Researcher: What surface does the binder cover on this bacterial nucleotidyltransferase family protein?

The target sequence is: MTIPPFDELGNLPPGIHYCTWDELVARYDLTLQRSRLIDGLKRAIKHLQAAGCRTIYINGSFVSDKLNPNDFDACWDAEGVDMDYLKIHAPSLLDFSNKRAAQKAQYRGELFPSELLADDSGLSFLELFQFDKKQNCKGLIAIDLLRWE

The starting nanobody is: QVQLQESGGGLVQAGGSLRLSCTTSGFKGSGPPPSWFRQAPGEEREFVGEITKSKGTVRYADSVKGRFTISRDNAKNTFYLQMNSLKTEDTAVYYCARRGLMEVRGQLEWQYEPWGQGTQVTVSS

This is the structural model for those sequences.
Amino acid sequence: MTIPPFDELGNLPPGIHYCTWDELVARYDLTLQRSRLIDGLKRAIKHLQAAGCRTIYINGSFVSDKLNPNDFDACWDAEGVDMDYLKIHAPSLLDFSNKRAAQKAQYRGELFPSELLADDSGLSFLELFQFDKKQNCKGLIAIDLLRWE
Amino acid sequence: QVQLQESGGGLVQAGGSLRLSCTTSGFKGSGPPPSWFRQAPGEEREFVGEITKSKGTVRYADSVKGRFTISRDNAKNTFYLQMNSLKTEDTAVYYCARRGLMEVRGQLEWQYEPWGQGTQVTVSS
Repeated sequence: MTIPPFDELGNLPPGIHYCTWDELVARYDLTLQRSRLIDGLKRAIKHLQAAGCRTIYINGSFVSDKLNPNDFDACWDAEGVDMDYLKIHAPSLLDFSNKRAAQKAQYRGELFPSELLADDSGLSFLELFQFDKKQNCKGLIAIDLLRWE
Repeated sequence: QVQLQESGGGLVQAGGSLRLSCTTSGFKGSGPPPSWFRQAPGEEREFVGEITKSKGTVRYADSVKGRFTISRDNAKNTFYLQMNSLKTEDTAVYYCARRGLMEVRGQLEWQYEPWGQGTQVTVSS
């Protein structure tokens, strides 16, 4: 249940690494920019929790050793999620128009259903997020939203 | 690029059994399990059943509950529809289709796409 050290490339080692919210904050809330991203991520998590989402996966330079990432990328498990709740209370999570501009404005990051296919390759976003731009394997953070404290 | 192919259809007597296969291709990773549908002549496509991702639970249409079983072979990208106690009203073309959230006009919507080409099941009396 702890976040492992970064590897030689500055990434989490391959795999899905479960942690609590407090552990994520303790590891990553190190700069003013990161605090702003964490505030946005928390807003998204609260909406997803209220809709019944079970798991969020967090990716991108936010979960790397980069000092000041510009944003975060996340996936949410769509199974069992109340989509009507999201349409009413968090419509930007479903709004993919304009390169997800509404999400970026509200949450400071981009969020995708974990099973959404990222392109014609047949990879989901959750699968795609486990590789960097040079095709090296990297890890993700996962938080169990049903056991959020 | 994602394609689904059904197989295993044929002619069978009422009371008999048949197993259909749905093979997926064009995936580079794991995808959501496909759902099963059928279409009798002159009718709209009817939901038959599907495996839910999170629990492995299967839901079935009332017309087939207790007679049909859906399973998967995790190693082979293959999904099965085992049909037992077949009735003449089960005669139809059977399709598999992928279920998932997809972007439609900038909004995420649940969709069934792609569809397989179908396999004919004929139940004789």

Modeller: A patch of loops and helices, mixing hydrophobic target residues such as F96, P113 and L117 with charged ones such as R54 and E79. Numbering is sequential along each chain, not by an antibody scheme. All structures and outcomes here are predicted rather than measured, and real binding may differ.

Researcher: Would G26D with F27W, in CDR1, tighten or loosen the grip?

Modeller: Loosen it, by prediction. Binder G26 grazes target S121 and G122, and binder F27 rests on target L117. The variant cannot be placed reliably, so contacts offer no explanation. The start remains the incumbent, the best design so far.

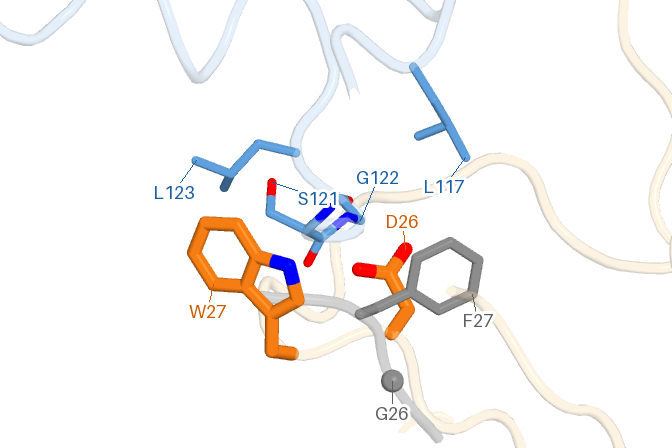
G26D and F27W on the earlier pose near target L117 and S121, with old side chains gray, new ones orange and target residues blue. The close-ups each come from a single predicted structure, whose polar contacts are dashed; some don't hold up in repeat predictions, and the text doesn't count them.

Researcher: Is binding increased, decreased or unchanged by T52G with T57Y, in CDR2?

Modeller: Greatly increased, as modelled, and both edits carry forward. Position 52 still skims target E79, while Y57 lies against target E79 and G80, where threonine had no stable contact. Binder R99 gains a salt bridge to target E79, and binder L101 a backbone hydrogen bond to target E115. The ring may supply reach and glycine room, but neither is isolated.

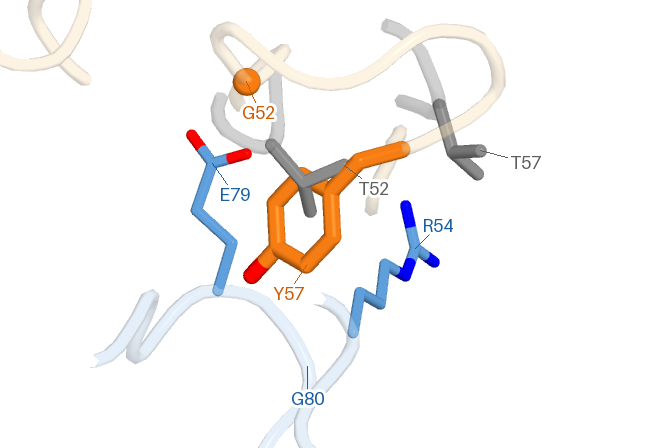
T52G and T57Y near target R54, E79 and G80, with the old binder on the new pose.

Researcher: Is L101F, in CDR3, a favourable change?

Modeller: No, it is predicted to be unfavourable. Leucine pairs its backbone with target E115 and L117. Phenylalanine gives up those hydrogen bonds and lies against target A78, M83 and P113, and binder R99 loses its salt bridge. The ring is probably too bulky for leucine's seat.

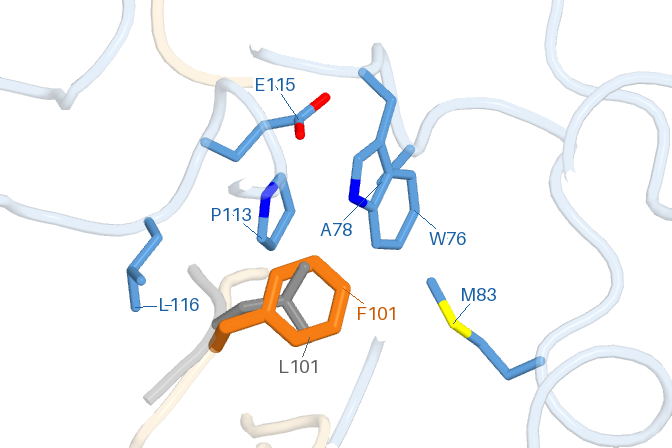
L101F among target A78, M83, P113 and E115.

Researcher: How does G100A, next door, affect the thermodynamic favourability of binding?

Modeller: It is expected to go down. Glycine's light touch on target E115 and L117 disappears, as do CDR1 hydrogen bonds to target S121 and E127. Even a methyl group may disturb this loop's shape.

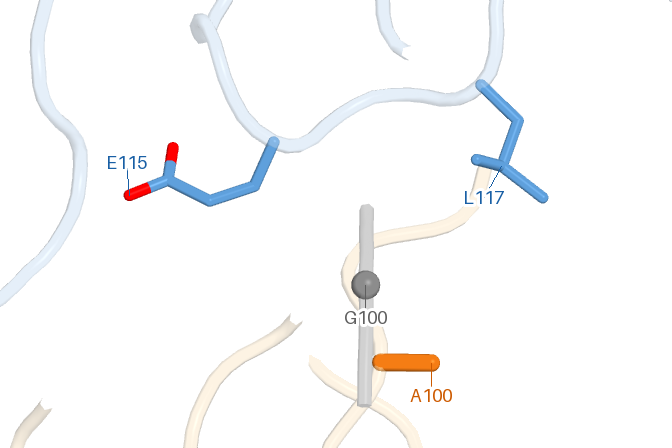
G100A beside target E115 and L117.

Researcher: Would G29P in CDR1 with Q107I in CDR3 tighten or loosen the hold?

Modeller: Neither, by prediction, so the incumbent stays. Proline drops glycine's faint contacts, and isoleucine still touches target D95 but cannot keep glutamine's hydrogen bond. New packing, including binder L108 against target L116, may compensate.

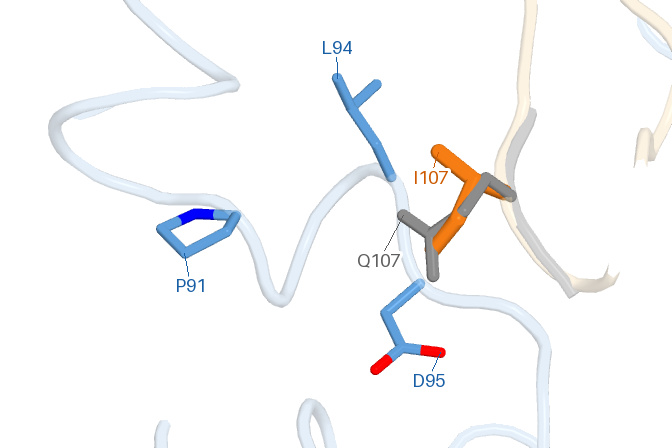
Q107I near target L94 and D95.

Researcher: Classify the effect on binding of F27M and S30T in CDR1 with R98M in CDR3.

Modeller: Sharply decreased, as computed. Position 27 loses its glancing contacts, position 30 its hydrogen bonds to target E127, and position 98 its packing against target L117. The blame cannot be divided among them.

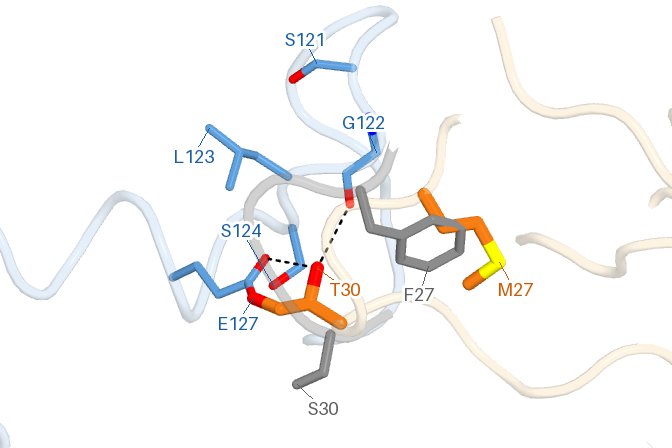
S30T and F27M near target S121, G122 and E127.

Researcher: Does S30G with G100D favour binding?

Modeller: No, the prediction is unfavourable. Glycine lacks serine's hydroxyl, and the bonds to target E127 vanish. Aspartate finds no lasting partner, and binder K28 lets go of target S121 and L123. Either edit could be responsible.

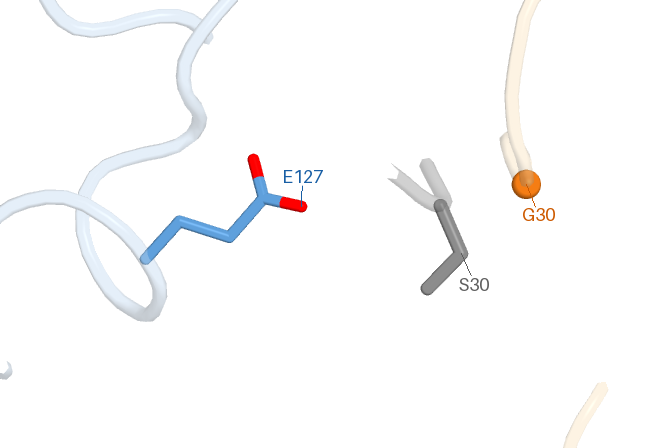
S30G beside target E127.

Researcher: What happens to the favourability of binding with S30N and P32I in CDR1 plus G106A in CDR3?

Modeller: It goes up in the prediction, and all three join the incumbent. The pose shifts: N30 exchanges serine's bonds to target E127 for contact with target I16 and a backbone hydrogen bond to target Q130. I32 keeps proline's contact with target E115, while A106 loses glycine's backbone bonds to target F96 and S97. Binder K28 now reaches target E127, F131 and Q135, so CDR1's new footing may outweigh CDR3's loss.

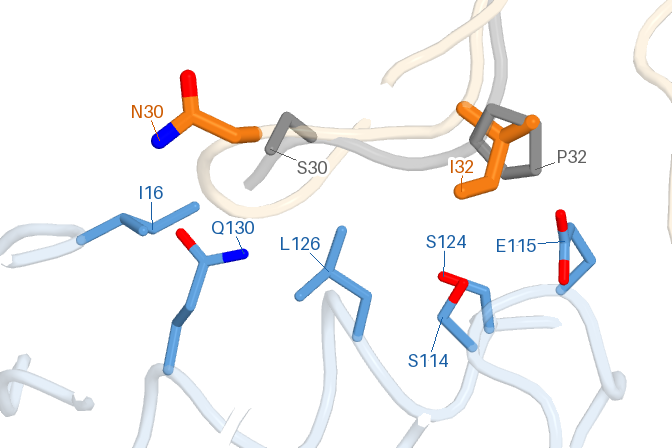
S30N and P32I near target I16, E115 and Q130, with the old binder on the new pose.

Researcher: Would R99L, in CDR3, tighten or loosen the grip?

Modeller: Loosen it greatly, by prediction. Leucine cannot replace arginine's salt bridge to target E79. That is a plausible cause, though the variant has no trustworthy pose to inspect.

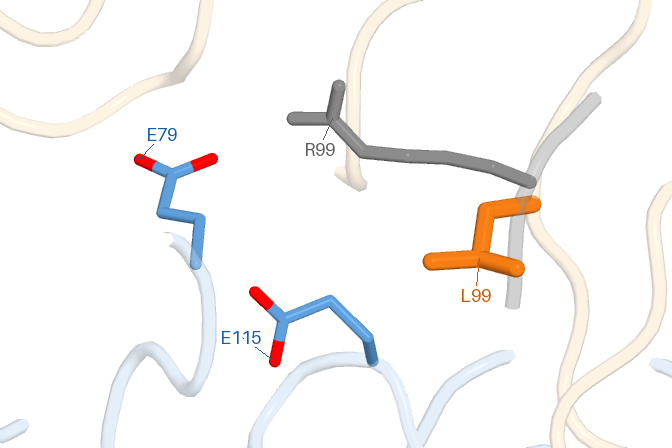
R99L on the earlier pose near target E79 and E115.

Researcher: Does Q107I alone increase binding, decrease it or leave it unchanged?

Modeller: It decreases predicted binding. In this incumbent, glutamine hydrogen-bonds to target K87, whereas isoleucine makes no stable contact. The earlier neutral result involved another pose and an accompanying edit, so context appears to matter.

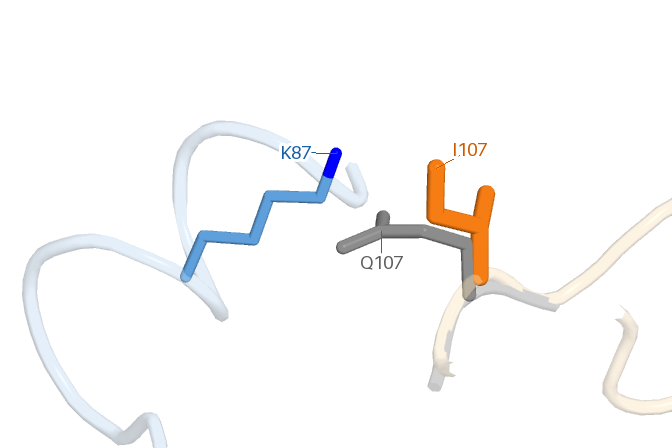
Q107I beside target K87.

Researcher: Is E103V, also in CDR3, favourable?

Modeller: No, unfavourable as modelled. Valine settles against target F96 and L116, which glutamate only brushes. But the pose shifts, and binder K28 loses target E127, F131 and Q135. A local hydrophobic match seems to cost more elsewhere.

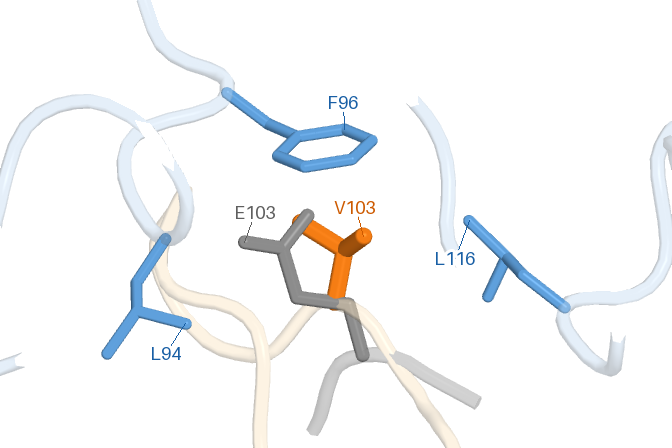
E103V near target L94, F96 and L116.

Researcher: How does the favourability of binding respond to R98Q with G100I?

Modeller: It is predicted to fall. Arginine lies along target L117 and hydrogen-bonds to the backbone of target G122, while neither new residue holds a contact. The pose moves and binder K28 again loses those partners, with neither edit singled out.

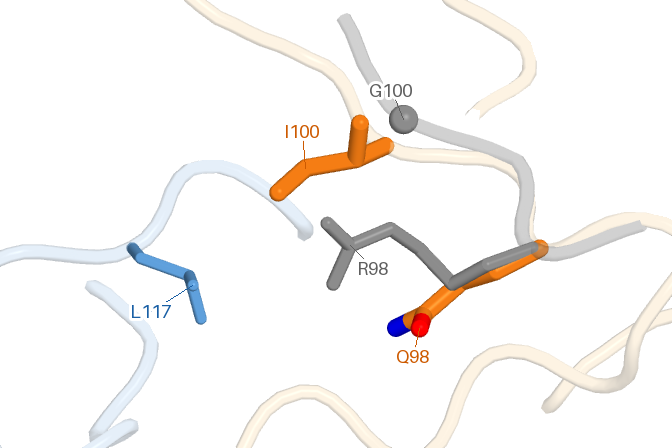
R98Q and G100I near target L117, with the old binder on the new pose.

Researcher: Would G100R by itself make the grip tighter or looser?

Modeller: Looser, as computed. Arginine loses glycine's slight contacts and finds no firm replacement. The pose shifts at the expense of binder K28's contacts, which again suggests that the loop needs glycine's small size or backbone freedom.

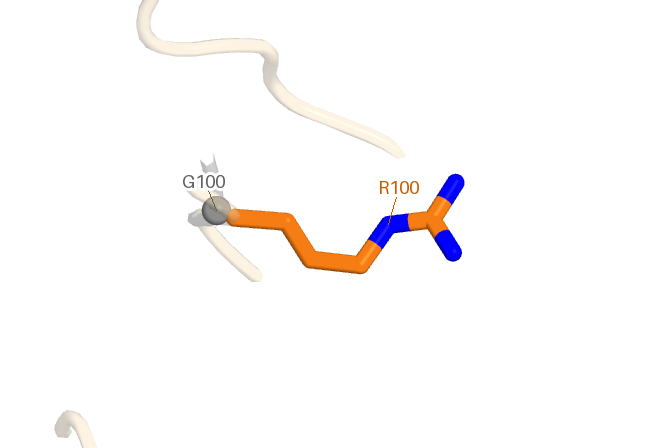
G100R with the old binder on the new pose and no target residue close enough to draw.

Researcher: How would you classify the effect of K53R, in CDR2?

Modeller: Predicted binding is increased, making this variant the incumbent. Arginine keeps lysine's backbone hydrogen bond to target E79 and its contact with target L126, but no longer rests on target D77. Binder S54 gains a backbone hydrogen bond to that aspartate, and binder I32 reaches target S114. With the charge unchanged, the benefit may come from better seating of these neighbours.

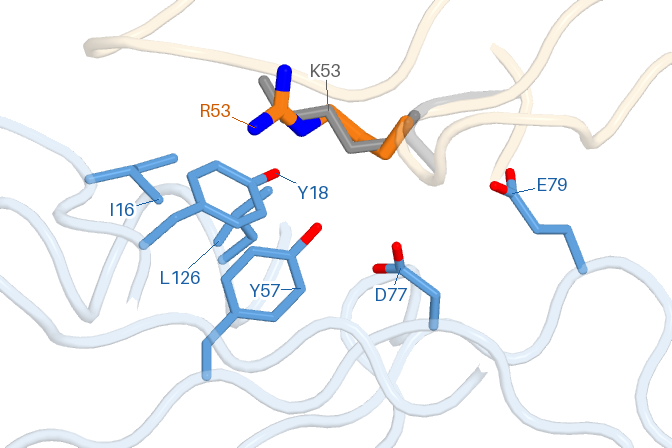
K53R near target D77, E79 and L126.

Researcher: Are R98W, G100Y and W110R, all in CDR3, favourable together?

Modeller: No, strongly unfavourable in the prediction. Tyrosine does meet target L117, but W98 loses arginine's hold on target L117 and G122. R110 merely skims target E79, where tryptophan's broad ring covered target A78 and E115. Several losses probably add up.

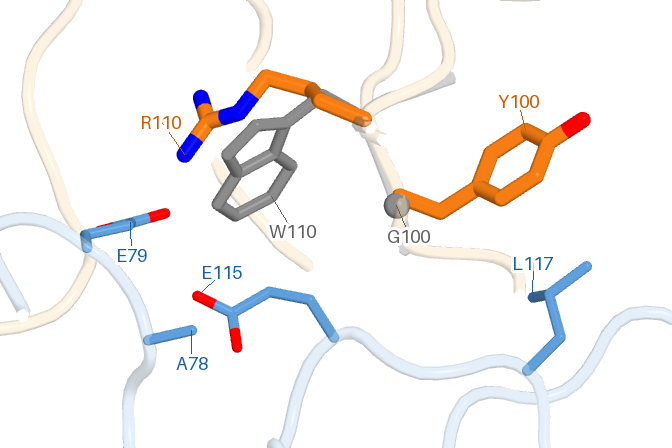
W110R and G100Y near target A78, E79, E115 and L117.

Researcher: How is thermodynamic favourability affected by I32K with G100S?

Modeller: It is expected to drop. Lysine forms salt bridges with target E79 and E115 but gives up isoleucine's packing against target S114 and L126. Serine touches target L117 as binder R98 leaves it, and binder S54 loses its backbone bond to target E79. The new charge pairs apparently fail to compensate, though replacing glycine could itself explain the drop.

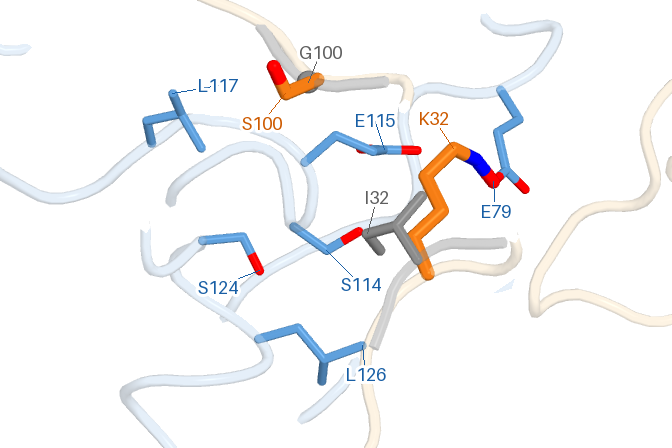
I32K and G100S near target E79, E115, L117 and L126.

Researcher: Would S54K, in CDR2, tighten or loosen the hold?

Modeller: Loosen it greatly, as modelled. Serine hydrogen-bonds to target T55 and D77 through its hydroxyl, and to target D77 and E79 through its backbone. Lysine trades that network for a salt bridge to target D144, probably because it is too long for serine's niche.

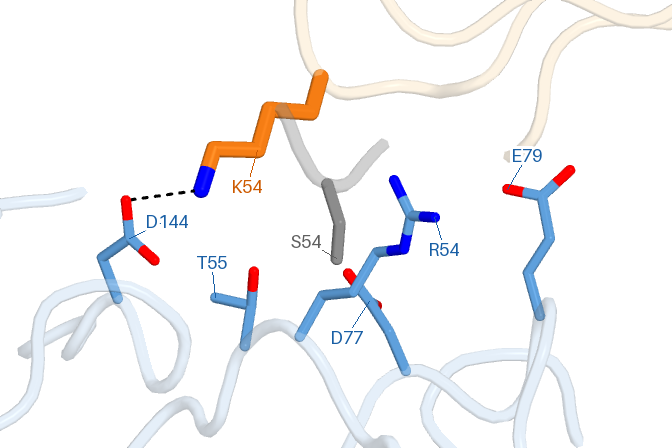
S54K near target T55, D77, E79 and D144.

Researcher: Which design is best overall?

Modeller: The one carrying S30N, P32I, T52G, K53R, T57Y and G106A. It is predicted to bind far better than the start, with a confidently modelled interface.

Its sequence is: QVQLQESGGGLVQAGGSLRLSCTTSGFKGNGIPPSWFRQAPGEEREFVGEIGRSKGYVRYADSVKGRFTISRDNAKNTFYLQMNSLKTEDTAVYYCARRGLMEVRAQLEWQYEPWGQGTQVTVSS

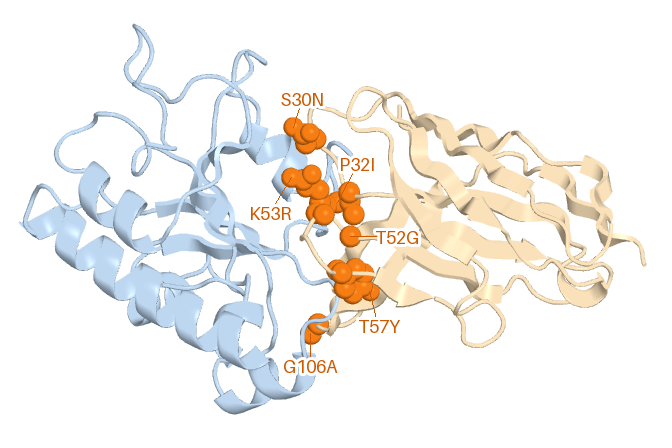
The final complex, with the target pale blue, the binder pale orange and side chains that differ from the start as orange spheres.

Researcher: What does this target want from a binder?

Modeller: Around the target's acidic D77 and E79, the predictions favour a small hydroxyl side chain at binder position 54, arginines at 53 and 99, and tyrosine at 57 alongside glycine at 52. Along target P113 to L117, they favour binder L101 with its backbone pairing, supported by binder I32, R98 and W110, whose separate contributions remain untested. Binder K28 and N30 hold the helix around target E127 and Q130, and polar binder Q107 reaches target K87.

They argue against replacing binder G100, putting a ring at 101 or a long side chain at 54, and gaining a salt bridge or hydrophobic contact at the cost of established hydrogen bonds.